Scientist: The target is a DUF465 domain-containing protein from Acidobacteriota, possibly just one domain of it. The site is mostly helical, with a short stretch of loop.

The target sequence is: MIVAMIDANHISERLASLRLEMSDLRVANARYWSRKEHTALDKQASALRQQRLIEIKLELADMSKRCA

The starting binder, a nanobody numbered sequentially along its chain, is: QVQLVESGGGLVQAGGSLRLSCAASRSTGIKYDYGWYRQAPGKQRELVADILVDGSPLYADSVKGRFTIARDNAKNTAYLQMNSLKPEDTAVYYCNALDPRRIGSQLWGQGTQVTVSS

In silico complex, binder last:
Amino acid sequence: MIVAMIDANHISERLASLRLEMSDLRVANARYWSRKEHTALDKQASALRQQRLIEIKLELADMSKRCA
Amino acid sequence: QVQLVESGGGLVQAGGSLRLSCAASRSTGIKYDYGWYRQAPGKQRELVADILVDGSPLYADSVKGRFTIARDNAKNTAYLQMNSLKPEDTAVYYCNALDPRRIGSQLWGQGTQVTVSS
Repeated sequence: MIVAMIDANHISERLASLRLEMSDLRVANARYWSRKEHTALDKQASALRQQRLIEIKLELADMSKRCA
Repeated sequence: QVQLVESGGGLVQAGGSLRLSCAASRSTGIKYDYGWYRQAPGKQRELVADILVDGSPLYADSVKGRFTIARDNAKNTAYLQMNSLKPEDTAVYYCNALDPRRIGSQLWGQGTQVTVSS
């Protein structure tokens, strides 16, 4: 079925994109954790990054189940 | 309440190898993302490598090709294999663990000293 092949291709591309975004977020978190002191703006940005990481990991887990 | 314990640090000559381990002080049932950071005297702490629950690694450019991060989910342990060590790798190495499903779930170890002599 051609639909199954197209779905697998889109899932593969989406996985790569999400993993790249996660890499960028983890670099930003490393910069945050490299400092012992954080401003209120730094803390807010860190919380937003953590929320995004949670969302990505949920999507990756769902996509991994579909591709297994 | 739960702490990470690093081990495997020490003194080694340039070109040598060390393997660092990071384990939780007790079982939590949580599968963590792990990271290794290092801090040399007078410098900011920096990421060395991290590894996701699914095993996907990420490395700092300065260690790529020389260091390998790994995980053992059954033992809740992360490892950092450090090959071709250079004096510039001298630092205290810290393990970090993060529950990828929870905000604010970071755990840090106390650090292990790695000293690379020329």

Colleague: Every structure here is computed, as is every verdict on whether binding rises, falls or holds; nothing is measured. At the start, binder Asp33 and Asp50 form salt bridges with target Lys57 and Arg26, respectively. CDR3 meets target Gln50, Lys57 and Trp33, while the framework covers target Ala30 and Trp33. Each design is compared with the template, the best so far.

Scientist: In CDR2, Leu52 rests against target Arg26. What's the binding outcome of p.Leu52Asp?

Colleague: A predicted improvement, so this becomes the template. Asp52 keeps that contact and adds a salt bridge, probably helping because a carboxylate complements arginine's positive charge as leucine cannot.

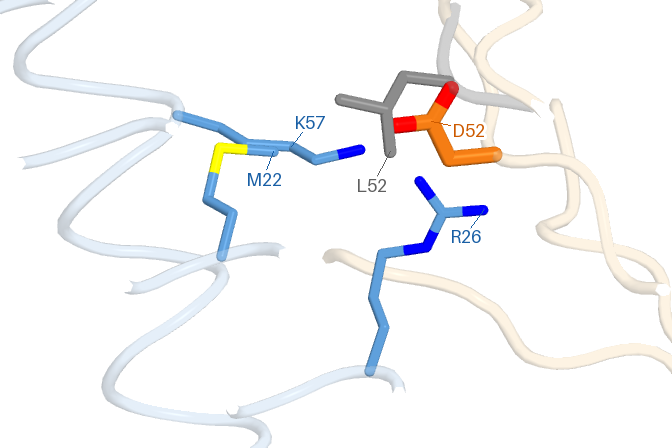
The p.Leu52Asp substitution near target Met22, Arg26 and Lys57, with the old side chain gray, the new one orange and target residues blue. These views use one predicted model apiece and draw its polar contacts as dashes; the text counts only contacts that most of the models share.

Scientist: Tyr34 in CDR1 has no steady target contact. Would p.Tyr34Phe be a step backward?

Colleague: No, the prediction is more like standing still, and the template stays. Phe34 makes no lasting contact either, so the hydroxyl seems to matter little.

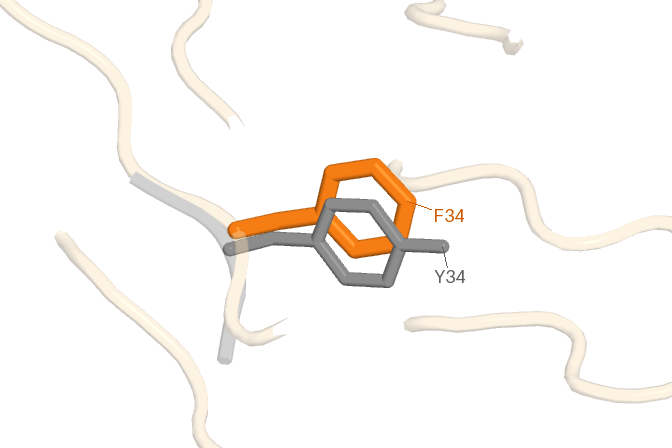
The p.Tyr34Phe substitution, with no target residue close enough to draw.

Scientist: Lys31, also in CDR1, has no stable contact either. Does p.Lys31Pro disrupt association with the target?

Colleague: No, predicted association is essentially unaffected, and the substitution isn't kept. Proline forms no steady contact of its own.

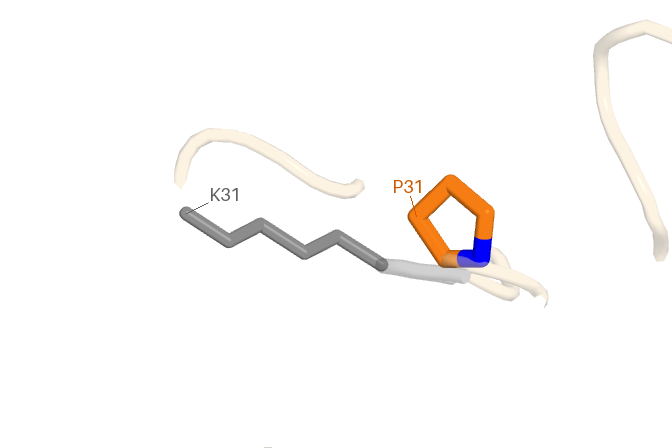
The p.Lys31Pro substitution, with no target residue in drawing range.

Scientist: In the template, Leu98 of CDR3 lies against target Trp33. Is p.Leu98Asn harmful or helpful to the complex?

Colleague: Helpful, by prediction, and it's carried forward. Yet the polar Asn98 has no steady target contact, so the contacts don't explain the gain.

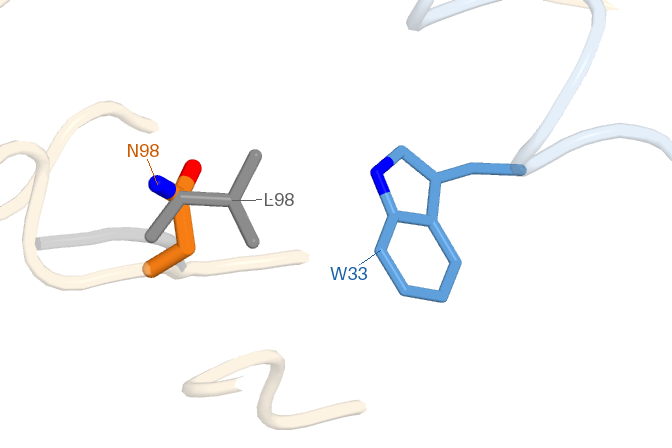
The p.Leu98Asn substitution beside target Trp33.

Scientist: In CDR2, Ile51 grazes target Arg26, and Leu58 sits against Arg26 and Val27. Would p.Ile51Met with p.Leu58Phe make the binder better?

Colleague: Probably not; predicted binding looks far worse, so both are dropped. The binder can't be placed reliably. A phenyl ring may crowd the helix, but the methionine could also be responsible.

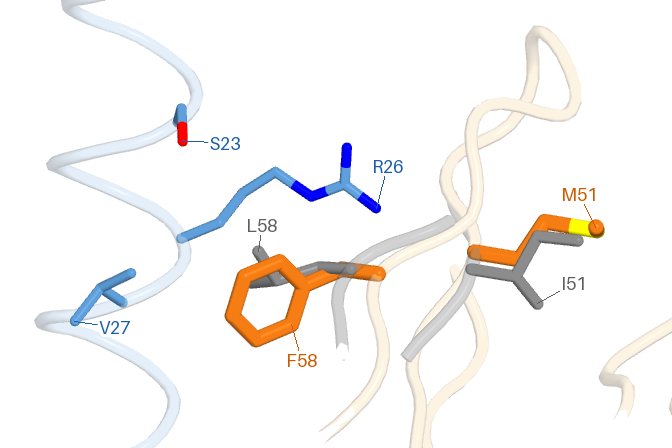
The p.Leu58Phe and p.Ile51Met substitutions with target Ser23, Arg26 and Val27.

Scientist: Gln106 in CDR3 leans on target Trp33, while Lys31 has no steady partner. What's the outcome of p.Lys31Pro with p.Gln106Gly?

Colleague: A large predicted reduction, and neither is kept. Pro31 stays out of steady contact, Gly106 only brushes Trp33, and binder Pro100 loses its backbone hydrogen bond to target Gln50. Since p.Lys31Pro alone was neutral on an earlier template, I suspect the loss of glutamine's cover over the tryptophan.

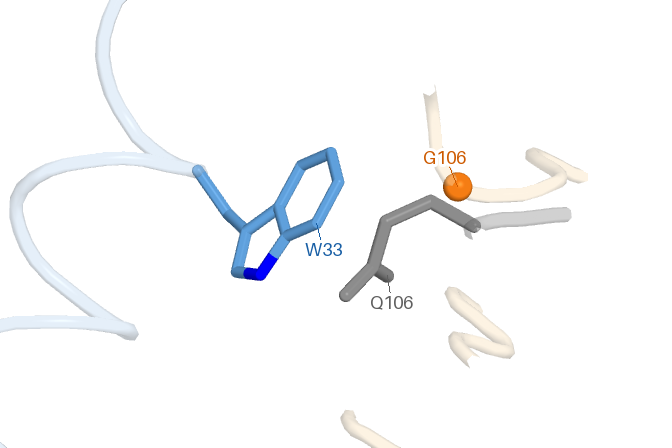
The p.Gln106Gly substitution beside target Trp33.

Scientist: Leu58 contacts target Arg26 and Val27, and Pro100 in CDR3 has that backbone bond to Gln50. Would p.Leu58Ile with p.Pro100Ser be a step backward?

Colleague: No, a predicted step forward, and both enter the template. Each keeps its predecessor's contacts. Target Lys57 trades salt bridges with binder Asp52 and Asp54 for a restored one with Asp33, and binder Arg102 regains a backbone hydrogen bond to Gln50. The loops may settle better, though this design can't divide the credit.

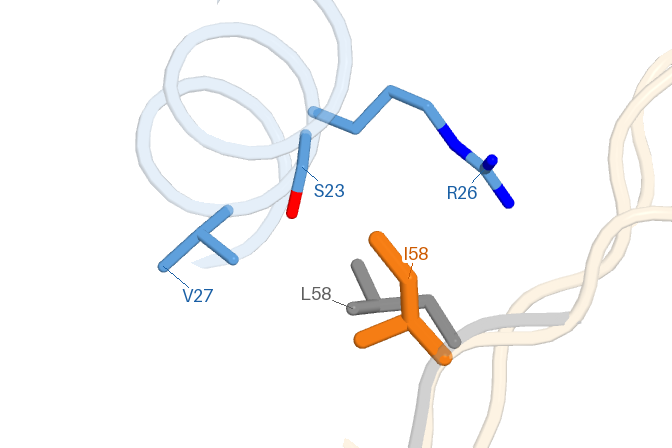
The p.Leu58Ile substitution with target Ser23, Arg26 and Val27.

Scientist: Asp33 in CDR1 now pairs with target Lys57, and Ile58 touches Arg26 and Val27. Does p.Asp33Gly with p.Ile58Val disrupt association?

Colleague: Yes, predicted association is severely disrupted, and the template stands. No dependable binding arrangement emerges. Glycine removes a charge and valine shortens a nonpolar contact; either might be costly.

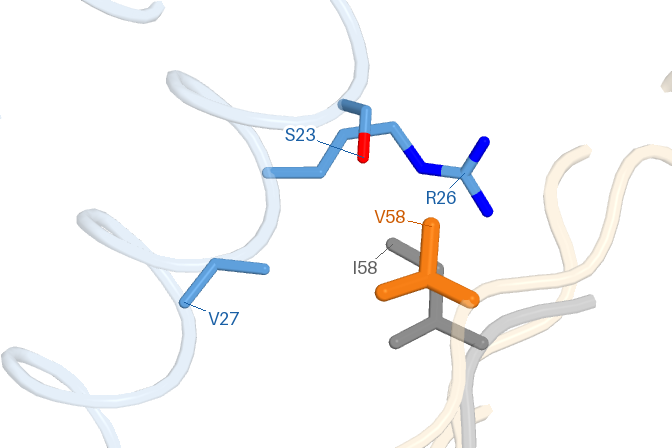
The p.Ile58Val substitution with target Ser23, Arg26 and Val27.

Scientist: Asp50 in CDR2 forms a salt bridge with target Arg26. Is p.Asp50Tyr harmful or helpful?

Colleague: Very harmful, in the prediction, so it's discarded. The binder's placement becomes uncertain. Tyrosine is bulky and neutral, and losing the charge pair is a likely cause.

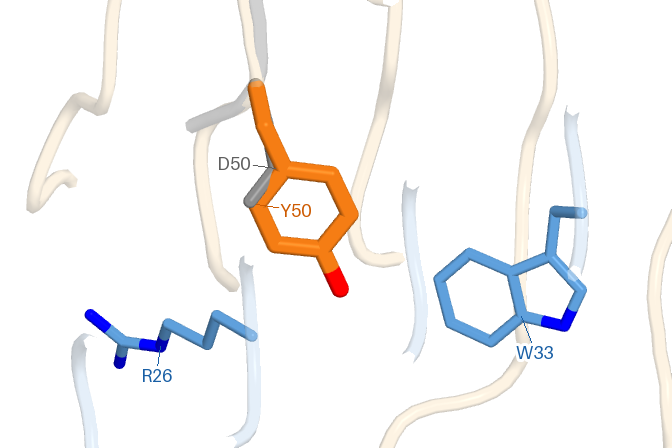
The p.Asp50Tyr substitution with target Arg26 and Trp33.

Scientist: Ser56 in CDR2 hydrogen-bonds to target Arg26, both through backbone and through side chain, and Ile58 adjoins Arg26 and Val27. Would p.Ser56Gln with p.Ile58Tyr make the binder better?

Colleague: Probably not; it's predicted to be much worse, and neither is retained. There's no trustworthy complex to inspect. Both side chains grow, so either could overfill the space around Arg26.

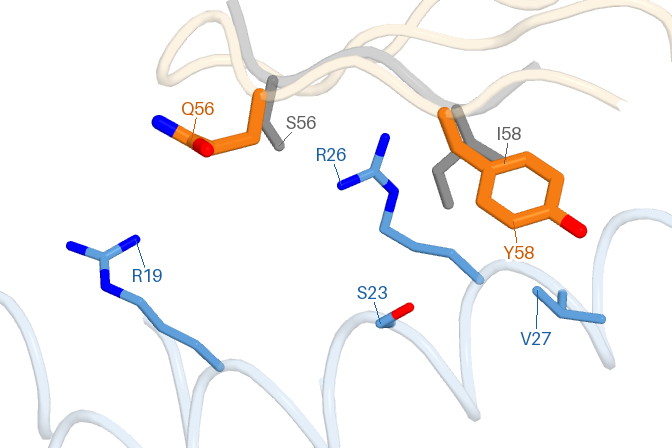
The p.Ile58Tyr and p.Ser56Gln substitutions with target Arg19, Ser23, Arg26 and Val27.

Scientist: Back to binder Asp50 and its bridge to target Arg26. What's the outcome of p.Asp50Pro?

Colleague: A steep reduction in predicted binding, so aspartate stays. Pro50 only skims target Arg26 and Ala30. Hydrogen bonds also vanish from binder Leu47, Ser56 and Arg102 to target Ser34, Arg26 and Gln50, respectively. Two very different neutral replacements fare badly, suggesting the charge anchors the interface, although proline may also distort the strand.

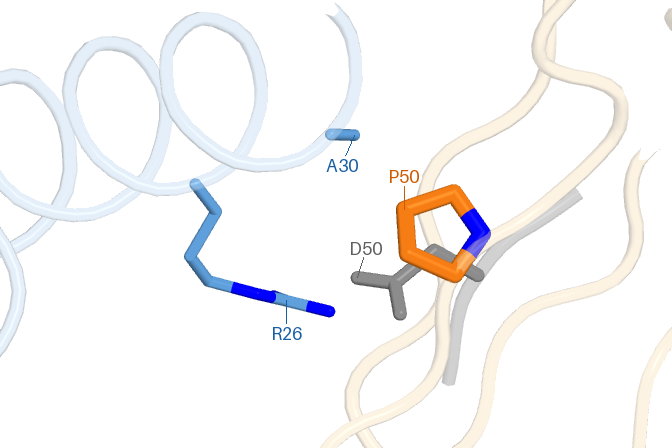
The p.Asp50Pro substitution with target Arg26 and Ala30.

Scientist: Ile58 meets target Arg26 and Val27, and Ser100 has a backbone hydrogen bond to target Gln50. Would p.Ile58Arg with p.Ser100Arg be a step backward?

Colleague: Yes, predicted binding worsens sharply, and the template holds. The modelled binder finds no convincing position. Added positive charge near target Arg26 or Lys57 could be repulsive, but the two effects aren't separated.

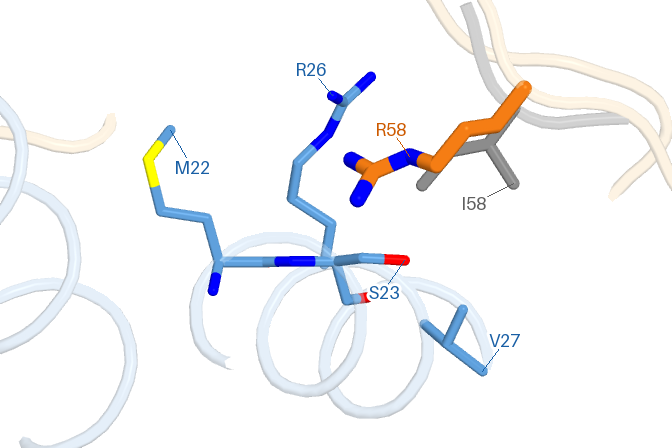
The p.Ile58Arg substitution laid onto the earlier design's pose, with target Met22, Ser23, Arg26 and Val27.

Scientist: Ser56 hydrogen-bonds to target Arg26, which Ile58 touches along with Val27. Does p.Ser56Thr with p.Ile58Lys disrupt association?

Colleague: Yes, the predicted disruption is large, and both are set aside. Again the docking is unreliable. Threonine keeps a hydroxyl, so I lean toward lysine's charge beside Arg26 as the cause, though threonine's extra methyl could interfere too.

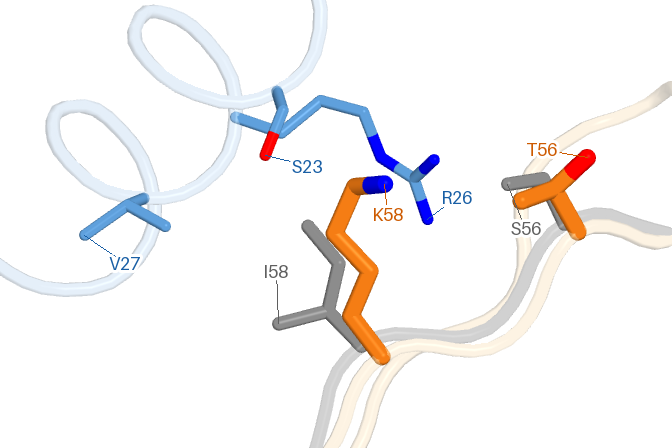
The p.Ile58Lys and p.Ser56Thr substitutions laid onto the earlier design's pose, with target Ser23, Arg26 and Val27.

Scientist: Lys31 still lacks a steady contact. On the current template, is p.Lys31Pro harmful or helpful?

Colleague: Helpful, the prediction says, and it joins the template. Pro31 has no steady contact, so the reason is unclear. It might stiffen CDR1 usefully, but its earlier neutral result suggests any benefit depends on the surrounding sequence.

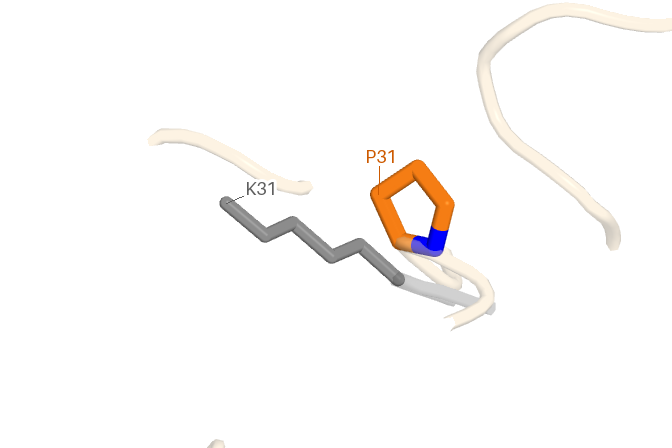
The p.Lys31Pro substitution, with no target residue near enough to show.

Scientist: Ser100 now only lightly touches target Gln50, Ile54 and Lys57. Would p.Ser100Pro make the binder better?

Colleague: Probably not; predicted binding looks worse, so serine remains. Pro100 makes a backbone hydrogen bond to Gln50, but target Lys57 loses its salt bridge with binder Asp33 and its contact with binder Val53. Framework Gln39 also loses a hydrogen bond to target Lys36. Proline's rigidity may shift the binder, which suggests serine contributed to the earlier paired gain.

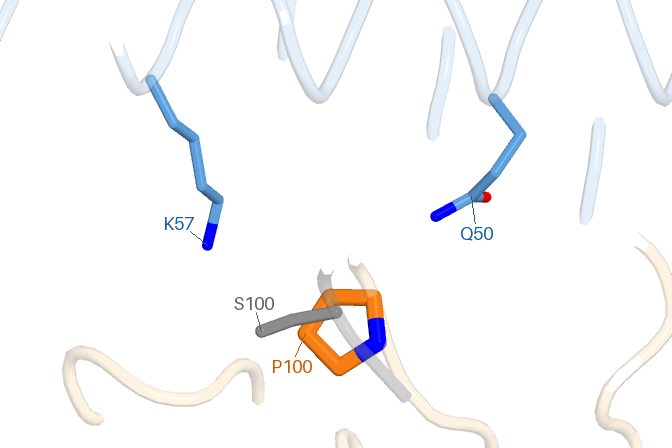
The p.Ser100Pro substitution with target Gln50 and Lys57.

Scientist: Ile103 in CDR3 nestles against target Ala47, Gln50 and Gln51. What's the outcome of p.Ile103Thr?

Colleague: A predicted reduction, so it isn't adopted. Thr103 keeps Ala47 and Gln50 but loses Gln51. Being smaller and more polar, it probably covers this patch of helix less well.

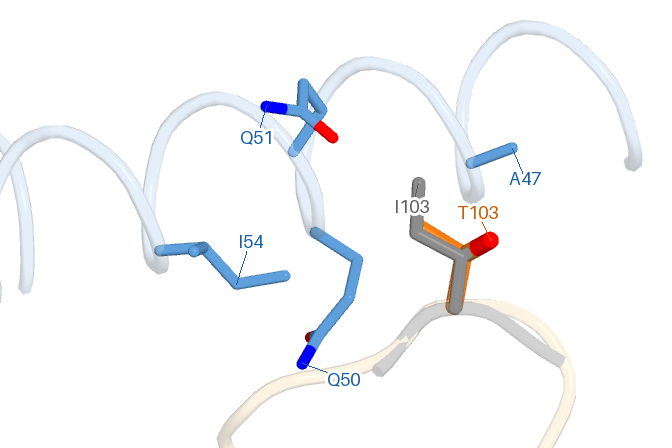
The p.Ile103Thr substitution with target Ala47, Gln50, Gln51 and Ile54.

Scientist: Ile103 has those same partners, and neighboring Arg102 makes a backbone hydrogen bond to target Gln50. Would p.Arg102Met with p.Ile103Tyr be a step backward?

Colleague: Yes, predicted binding falls a long way, and both are left out. Met102 hardly reaches Gln50, while Tyr103 lies against target Ser46 and Ala47, leaving both glutamines. Binder Asn98 picks up target Trp33, but binder Val53 leaves Lys57. Either substitution may displace CDR3.

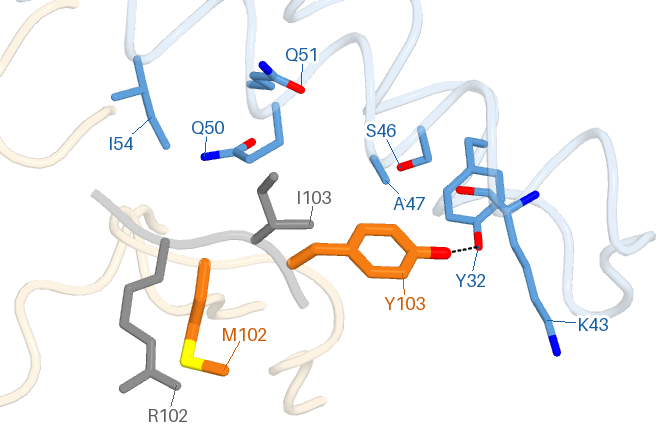
The p.Ile103Tyr and p.Arg102Met substitutions, with target residues including Ser46, Ala47, Gln50 and Gln51.

Scientist: Does p.Arg102Tyr alone, at the residue making that backbone bond to target Gln50, disrupt association?

Colleague: Yes, predicted association weakens, and arginine stays. Tyr102 only brushes Gln50, and binder Gln39, Val53 and Ile103 lose their contacts with target Lys36, Lys57 and Gln51, respectively. Both replacements at 102 lose the backbone bond, so arginine's side chain may help position the loop.

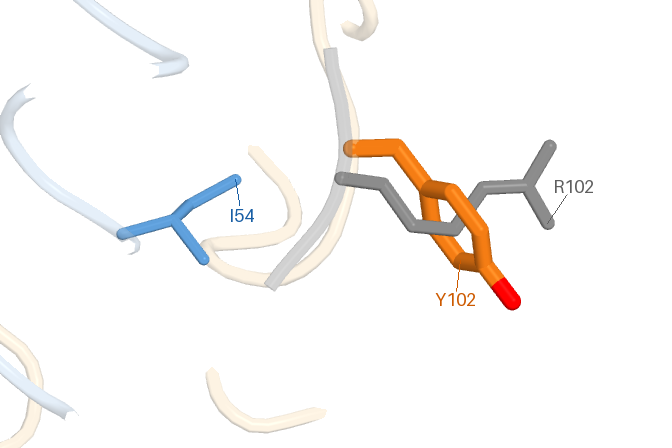
The p.Arg102Tyr substitution beside target Ile54.

Scientist: Which design comes out best overall?

Colleague: The one carrying p.Lys31Pro, p.Leu52Asp, p.Leu58Ile, p.Leu98Asn and p.Pro100Ser. It's predicted to bind far better than the start, with moderate confidence in the modelled interface.

Its sequence is: QVQLVESGGGLVQAGGSLRLSCAASRSTGIPYDYGWYRQAPGKQRELVADIDVDGSPIYADSVKGRFTIARDNAKNTAYLQMNSLKPEDTAVYYCNANDSRRIGSQLWGQGTQVTVSS

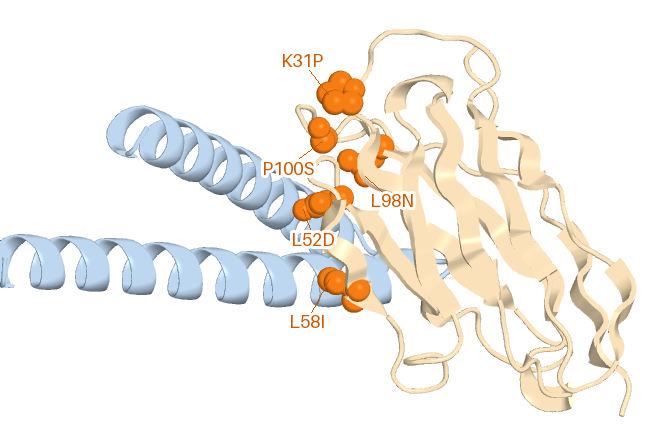
The whole final complex, with the target pale blue, the binder pale orange and side chains that differ from the start as orange spheres.

Scientist: So what does this target want from a binder?

Colleague: The predictions favor acidic partners for its basic residues: binder Asp50 and Asp52 for Arg26, and Asp33 for Lys57. Around Arg26 and Val27, they favor small, polar Ser56 and a medium aliphatic residue at 58, though those positions changed only in pairs. In CDR3, they prefer serine to proline at 100, Arg102 for its backbone bond to target Gln50, and isoleucine at 103. Binder Gln106, Tyr37 and Trp108 cover target Trp33, with the two framework aromatics untested. Pro31 and Asn98 are favored without steady contacts to explain why.

The predictions argue against removing the charge at binder position 50, shrinking 103 or replacing 102 with a hydrophobic residue. Less certainly, because other substitutions came with them, they disfavor glycine at 33 or 106, and aromatic or positive side chains at 58.